An arginine on a strand of the target, an ABM domain-containing protein, lies between two kinds of surface. On one side is a helical stretch that mixes leucines and a phenylalanine with glutamates, and on the other is a loop bearing both positive and negative charge. The binder is an antibody Fv modelled across this site.

Target sequence: MFTRIVKMQFRQEELESFLSNFEEVKEKIRNFPGCRFLELYRDKNNETIFFTYSRWEDEADLEKYRNSPLFKKVWSQTKPMFSKRAEAWSVDTLLCLQ

Starting design: VH: QVQLQESGPGLVKPSETLSLTCTVSGFPMPFYFYHWVRQAPGKGLEWLGVIFYKGDTSYNTPFTSRLTISVDTSKNQFSLKLSSVTAADTAVYYCARGLLYSLDHWGQGTLVTVSS VL: EIVLTQSPDFQSVTPKEKVTITCRASQSVGSNLHWYQQKPDQSPKLLIKHATIRQSGIPSRFSGSGSGTDFTLTINSLEAEDAATYYCQQGYTDPVTFGQGTKLEIK

The predicted pose of the binder on its target:
Amino acid sequence: MFTRIVKMQFRQEELESFLSNFEEVKEKIRNFPGCRFLELYRDKNNETIFFTYSRWEDEADLEKYRNSPLFKKVWSQTKPMFSKRAEAWSVDTLLCLQ
Amino acid sequence: QVQLQESGPGLVKPSETLSLTCTVSGFPMPFYFYHWVRQAPGKGLEWLGVIFYKGDTSYNTPFTSRLTISVDTSKNQFSLKLSSVTAADTAVYYCARGLLYSLDHWGQGTLVTVSS
Amino acid sequence: EIVLTQSPDFQSVTPKEKVTITCRASQSVGSNLHWYQQKPDQSPKLLIKHATIRQSGIPSRFSGSGSGTDFTLTINSLEAEDAATYYCQQGYTDPVTFGQGTKLEIK
Repeated sequence: MFTRIVKMQFRQEELESFLSNFEEVKEKIRNFPGCRFLELYRDKNNETIFFTYSRWEDEADLEKYRNSPLFKKVWSQTKPMFSKRAEAWSVDTLLCLQ
Repeated sequence: QVQLQESGPGLVKPSETLSLTCTVSGFPMPFYFYHWVRQAPGKGLEWLGVIFYKGDTSYNTPFTSRLTISVDTSKNQFSLKLSSVTAADTAVYYCARGLLYSLDHWGQGTLVTVSS
Repeated sequence: EIVLTQSPDFQSVTPKEKVTITCRASQSVGSNLHWYQQKPDQSPKLLIKHATIRQSGIPSRFSGSGSGTDFTLTINSLEAEDAATYYCQQGYTDPVTFGQGTKLEIK
């Protein structure tokens, strides 16, 4: 189990289109084999900055997702909307407090 | 395309509850903030509060004991209830939408008069 | 609560001239300052968001500047249809607050 964090920054005019597109695909992503958790964040002060936070059973599951027709469609629609290159991290959980 | 429309009674008696509904259309409700703003005759704009599409609320301080904002995404609606009204609550009431706190679309407004 | 003070309260202006309206916040709001136009018997209309970003469909003669506590709305070549009341609004901290308004009339 590991966490995948993606930071995206959009051009101002693309925000509504991005959110509509995400609404259409969010459950397909969440239900992709090996995906256990999915959240979308928007920065509280800059509405053009978003993050996805997801949890995956293992790196092979994320790799299958990233090579899937679903991902290729999502990314081909989303990538042109960015004002800056997206950044992504695959991270281990070192500590979890409840 | 994007539309917000207020509805409810235009006349409310003192001490009763003012109840308004905003119906939204032309966009899906998720991810937006939904605001109520009022304007007394000849006065400026007063923010009443906001609800996030998932139900989290924030109210302006004078109204925290009297104001309830709710949302029903299945009906494309959010609503306002203001209890114990007085003549000071007479105003045009607007509903509005924003991704954050810039209110990019507004309803046309509805006048609510508090009178015996 | 953050108080927004607009200047002037009222201005009578000649068409095609430049108009400047200011908004001063009682404490820093960063760039979380928005401008609205309200014509008689109409709802407010968003002009400028986040101090400088023109809303879609707003004419290029409208522009916004400033950050922190001092903000300006500029109309570079006033048209007759711009006669309205203009409000600034901060969204930096709750409660959301509006300025008192600036009424523009055409000479």

Numbering runs sequentially along each chain, without an antibody numbering scheme, and the target's arginine is Arg42. Every structure and effect described here comes from a computed prediction of the interface, with nothing measured. Each trial is made on, and compared with, the working design, meaning the best so far.

In CDR-H3, heavy-chain Leu99 rests against target Leu15 and makes a backbone hydrogen bond to Arg42, while heavy-chain Leu100 lies against target Arg42 and Glu47. What happens when L99S and L100Q make both polar?

Predicted affinity decreases sharply, and the antibody has no reliable placement. Lost nonpolar contact is a likely cause, though the paired replacements cannot be judged separately.

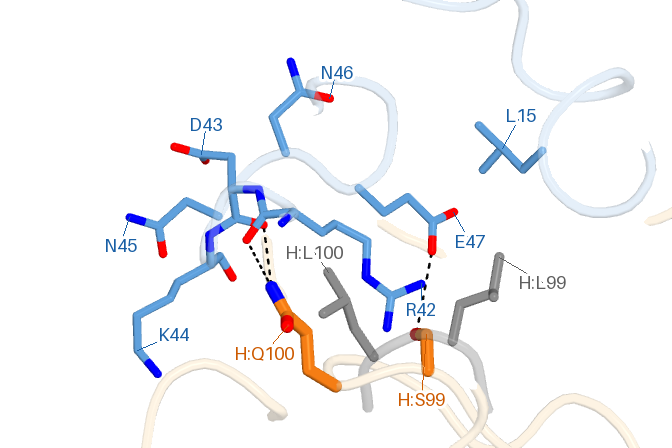
Heavy-chain L99S and L100Q near target Leu15, Arg42 and Glu47, with old side chains gray, new ones orange and target residues blue. Here and below, any dashes link polar atoms that lie close in one sampled model; the text follows the consensus of the predictions, so the two can differ.

Heavy-chain Phe31, in CDR-H1, touches target Leu19 and forms a backbone hydrogen bond to Arg42. How does F31L, still hydrophobic but no longer aromatic, compare?

It ranks far lower. The modelled complex is too uncertain to reveal new contacts, but leucine probably cannot cover the helix surface as the broad ring does.

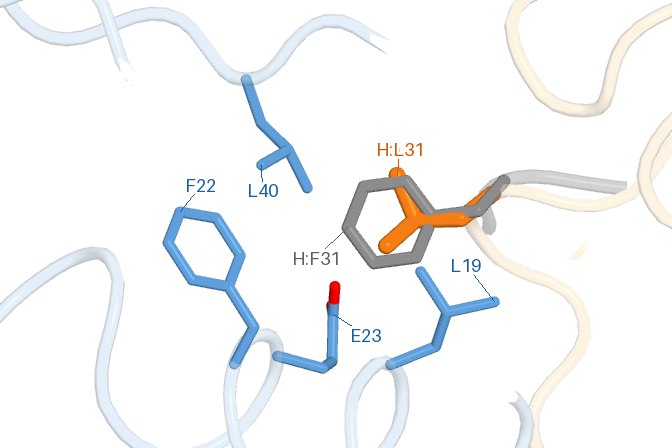
Heavy-chain F31L beside target Leu19, Phe22, Glu23 and Leu40.

Heavy-chain L99G removes the side chain that meets target Leu15, leaving a backbone that could still bond to Arg42. What is the effect?

The variant is predicted to bind far worse and finds no dependable pose. This single replacement suggests that the leucine side chain matters in itself, although glycine may also loosen the loop.

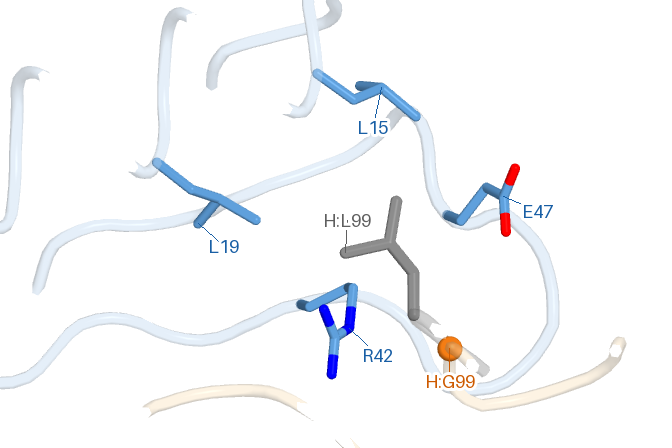
Heavy-chain L99G, laid onto the earlier design's pose, with target Leu15, Leu19, Arg42 and Glu47.

Light-chain Ile53, in CDR-L2, leans on target Gln12. What follows when I53V shortens it by one carbon?

Predicted affinity decreases, and the docking becomes uncertain. Valine keeps the branched, nonpolar character, so the likely difference is reach toward Gln12.

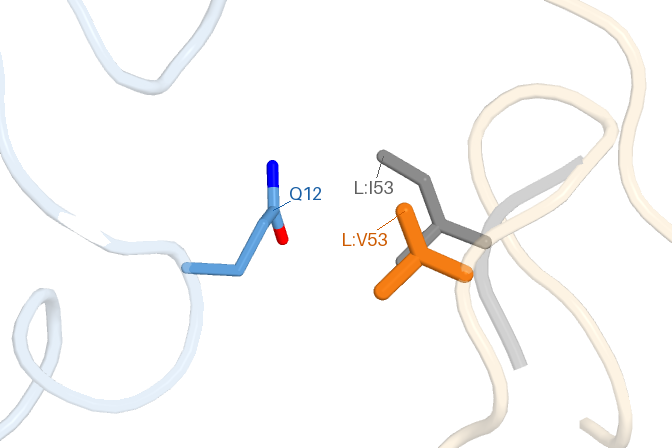
Light-chain I53V next to target Gln12.

Heavy-chain Leu100 contacts both a positive target residue, Arg42, and a negative one, Glu47. How does the acidic replacement L100E fare between them?

It ranks far below the working design, with no trustworthy pose. Repulsion from Glu47, or the cost of partly burying a carboxylate, may outweigh any attraction to Arg42.

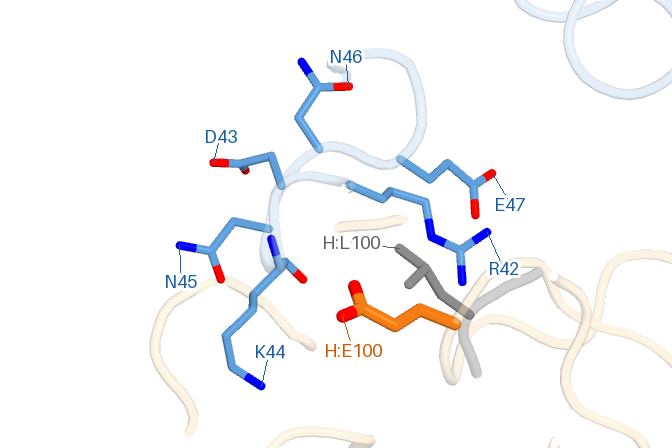
Heavy-chain L100E with the target stretch from Arg42 to Glu47.

Suppose heavy-chain L99N and light-chain I53T put polar groups where leucine meets target Leu15 and isoleucine meets target Gln12. Which way does the prediction move?

Predicted affinity decreases greatly, and no clear binding arrangement emerges. Both positions have already proved sensitive alone, so either replacement could contribute. The starting sequence remains the working design.

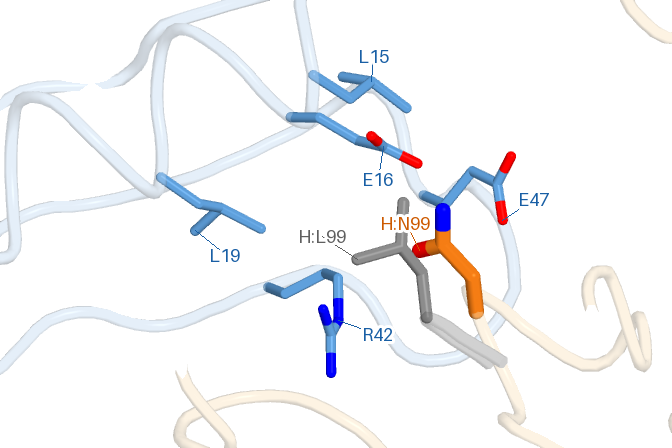
Heavy-chain L99N, overlaid on the earlier design's pose, among target Leu15, Glu16, Leu19 and Arg42.

Heavy-chain Asp104, in CDR-H3, sits close to target Glu16, while light-chain Pro95, in CDR-L3, has no consistent target contact. What do heavy-chain D104S and light-chain P95L do together?

Predicted affinity increases, and both replacements enter the working design. Neither new residue steadily touches the target, but heavy-chain Phe27 now meets target Glu16 and Ser20, and heavy-chain Tyr32 meets target Leu19. Removing a negative charge beside Glu16 plausibly lets CDR-H1 settle against the helix, though a contribution from P95L cannot be excluded.

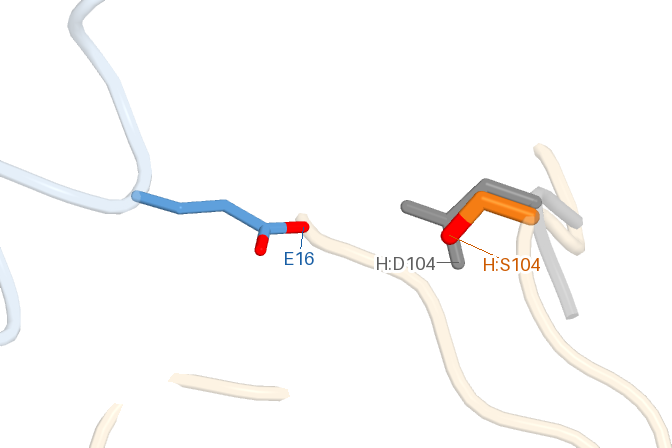
Heavy-chain D104S beside target Glu16.

Light-chain Lys49 is a framework residue that forms a salt bridge with target Glu47. Where does K49Y rank?

It ranks far lower, and its position on the target is unresolved. Tyrosine can hydrogen bond but supplies no positive charge, so the lost salt bridge is a likely cause, perhaps compounded by the ring's bulk.

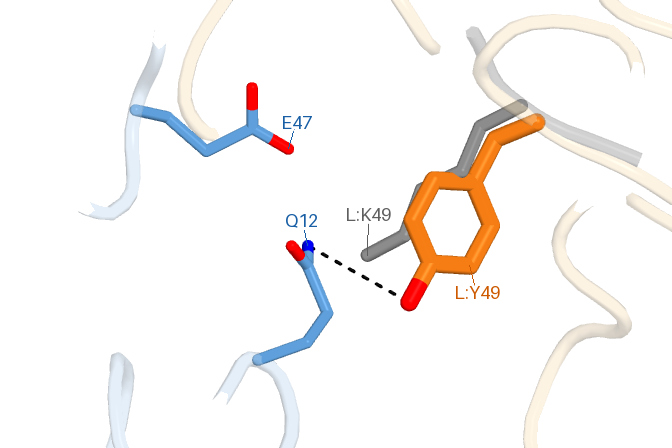
Light-chain K49Y with target Gln12 and Glu47.

Heavy-chain Tyr32, in CDR-H1, now lies against target Leu19. What comes of Y32L, which offers one leucine to another?

The design is predicted to bind worse. The new leucine only grazes target Leu19 and Arg42, suggesting that it is too short or differently shaped to fill the ring's place.

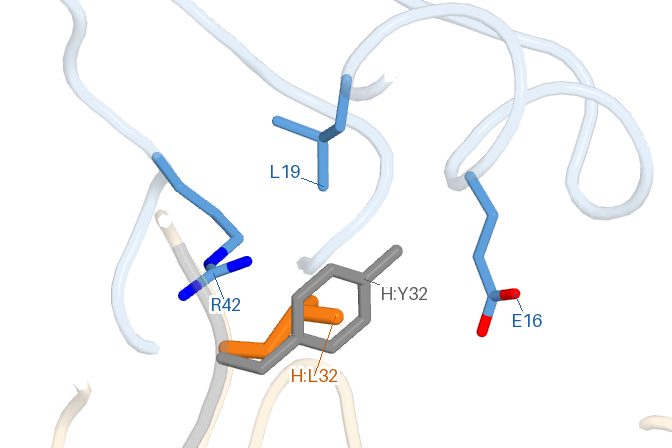
Heavy-chain Y32L near target Glu16, Leu19 and Arg42.

In the working design, heavy-chain Phe31 covers target Leu19, Phe22 and Glu23, heavy-chain Leu99 meets target Leu15, and both make backbone hydrogen bonds to Arg42. What is the result of F31V with L99N?

There is a large decrease in predicted affinity, and the complex cannot be modelled with confidence. A smaller residue and a polar one probably weaken neighboring hydrophobic contacts, in line with earlier trials at these positions, but their shares are unknown.

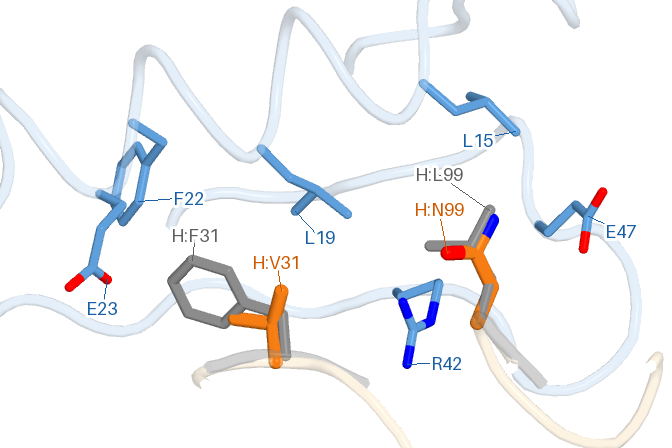
Heavy-chain F31V and L99N, placed on the earlier design's pose, with target Leu15, Leu19, Phe22, Glu23 and Arg42.

Heavy-chain Pro30, in CDR-H1, rests on target Glu23, whereas light-chain Ser31, in CDR-L1, has no regular partner on the target. How does the design respond to heavy-chain P30S plus light-chain S31D?

It ranks higher, and both replacements are carried forward. Heavy-chain Ser30 hydrogen bonds to Glu23, while light-chain Asp31 makes no lasting contact. A hydroxyl can donate a hydrogen bond to a carboxylate as proline cannot, which offers a plausible explanation, although the trial does not isolate it.

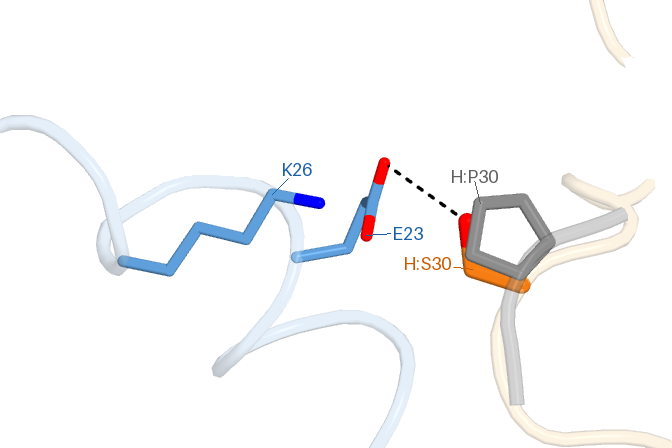
Heavy-chain P30S beside target Glu23 and Lys26.

Heavy-chain Arg97, in CDR-H3, makes a salt bridge with target Glu16. What changes with the small, neutral replacement R97S?

Predicted affinity decreases. The serine has no stable target contact, and heavy-chain Tyr32 and His105 hydrogen bond to Glu16 instead. Meanwhile, heavy-chain Ser30 loses its bond to target Glu23, heavy-chain Phe31 its packing there, and Tyr32 its packing on target Leu19. The new bonds apparently do not repay the loss of the salt bridge and these helix contacts.

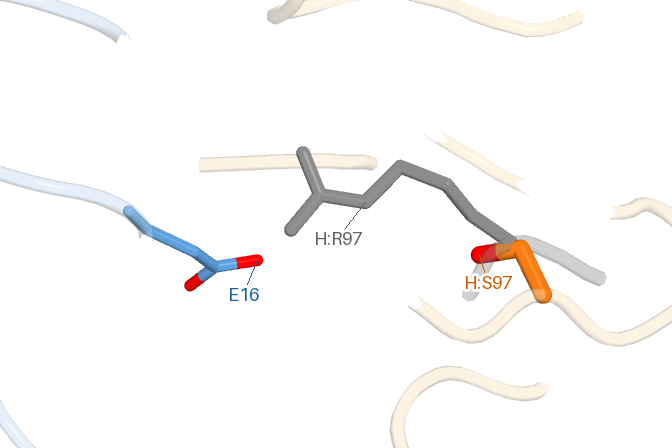
Heavy-chain R97S next to target Glu16.

Heavy-chain R97K keeps a positive charge at the position paired with target Glu16, and heavy-chain L99R adds another where leucine meets target Leu15. How does this combination compare?

It is predicted to bind far worse, with no convincing pose. A long, charged side chain probably suits the Leu15 patch poorly, but lysine may also fail to reproduce arginine's salt bridge geometry. R97K alone remains untested.

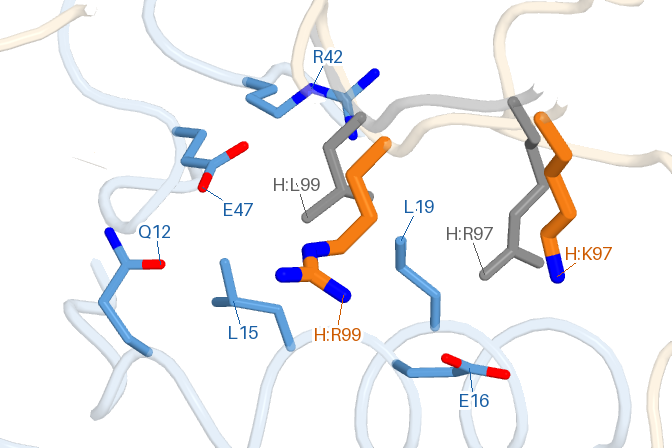
Heavy-chain R97K and L99R among target Leu15, Glu16, Leu19, Arg42 and Glu47.

Heavy-chain Leu100 still lies against target Arg42 and Glu47. What happens when L100K puts a positive charge there?

Predicted affinity increases greatly, and the replacement joins the working design. The contacts do not readily explain this: the new lysine sits near the like charge of target Lys44, and heavy-chain Phe31 loses its backbone bond to Arg42. Light-chain Lys49 also trades a hydrogen bond to target Gln12 for packing against it. A broader attraction to the target loop's acidic residues, Asp43 and Glu47, would fit the opposite result with glutamate, but remains conjecture.

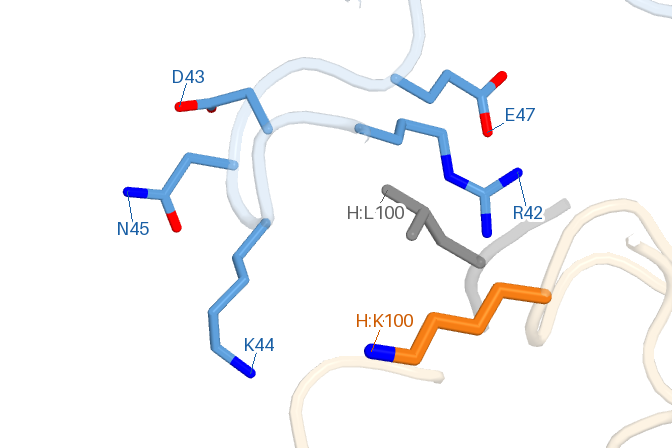
Heavy-chain L100K with target Arg42, Asp43, Lys44 and Glu47.

Heavy-chain Leu99 retains its contact with target Leu15 and its backbone bond to Arg42. Where does the larger hydrophobic replacement L99F leave the design?

It ranks lower, so leucine stays. Phenylalanine preserves both interactions and also presses against target Leu19, Arg42 and Glu47. The added contacts do not explain the decline, though the ring may crowd a space that leucine fits comfortably.

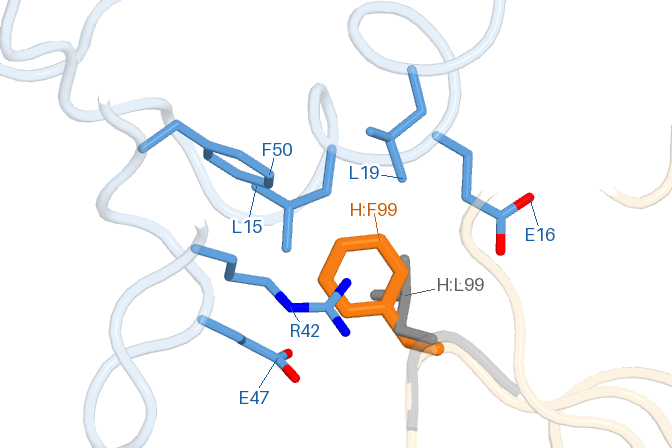
Heavy-chain L99F among target Leu15, Leu19, Arg42, Glu47 and Phe50.

The best design overall carries heavy-chain P30S, L100K and D104S with light-chain S31D and P95L. It ranks far higher than the start, and its interface is predicted with confidence.

Final design: VH: QVQLQESGPGLVKPSETLSLTCTVSGFPMSFYFYHWVRQAPGKGLEWLGVIFYKGDTSYNTPFTSRLTISVDTSKNQFSLKLSSVTAADTAVYYCARGLKYSLSHWGQGTLVTVSS VL: EIVLTQSPDFQSVTPKEKVTITCRASQSVGDNLHWYQQKPDQSPKLLIKHATIRQSGIPSRFSGSGSGTDFTLTINSLEAEDAATYYCQQGYTDLVTFGQGTKLEIK

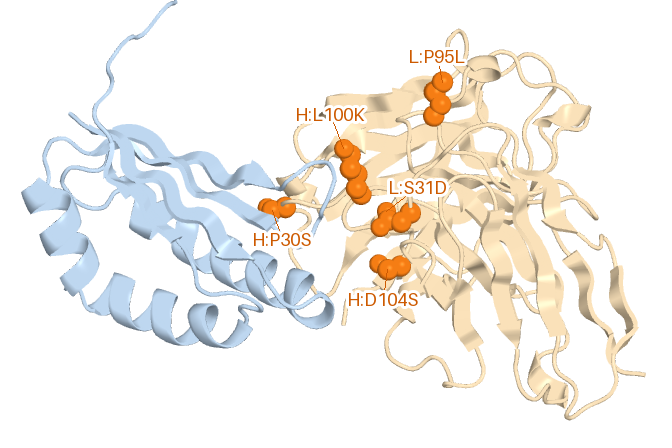
The whole final complex, with the target pale blue, the binder pale orange and side chains that differ from the start as orange spheres.

Against this target, the predictions favor a closely fitted hydrophobic center. Heavy-chain Phe31 and Tyr32 lay aromatic rings over target Leu19, with Phe31 extending to Phe22 and Glu23. Heavy-chain Leu99 supplies a medium-sized nonpolar side chain for target Leu15 and a backbone bond to Arg42.

Around that center, they favor partners for the target's glutamates: heavy-chain Arg97 for Glu16, light-chain Lys49 for Glu47, and probably heavy-chain Ser30 for Glu23. Light-chain His50 also bonds to Glu47, though no trial tests it. Isoleucine is preferred to valine at light-chain position 53, against target Gln12, and lysine is strongly preferred at heavy-chain position 100, for uncertain reasons.

The designs predicted to bind best avoid an acidic residue at heavy-chain position 100 and probably at 104, keep the rings at heavy-chain positions 31 and 32, preserve both salt bridges, and put nothing tiny, polar, charged or bulkier in place of heavy-chain Leu99.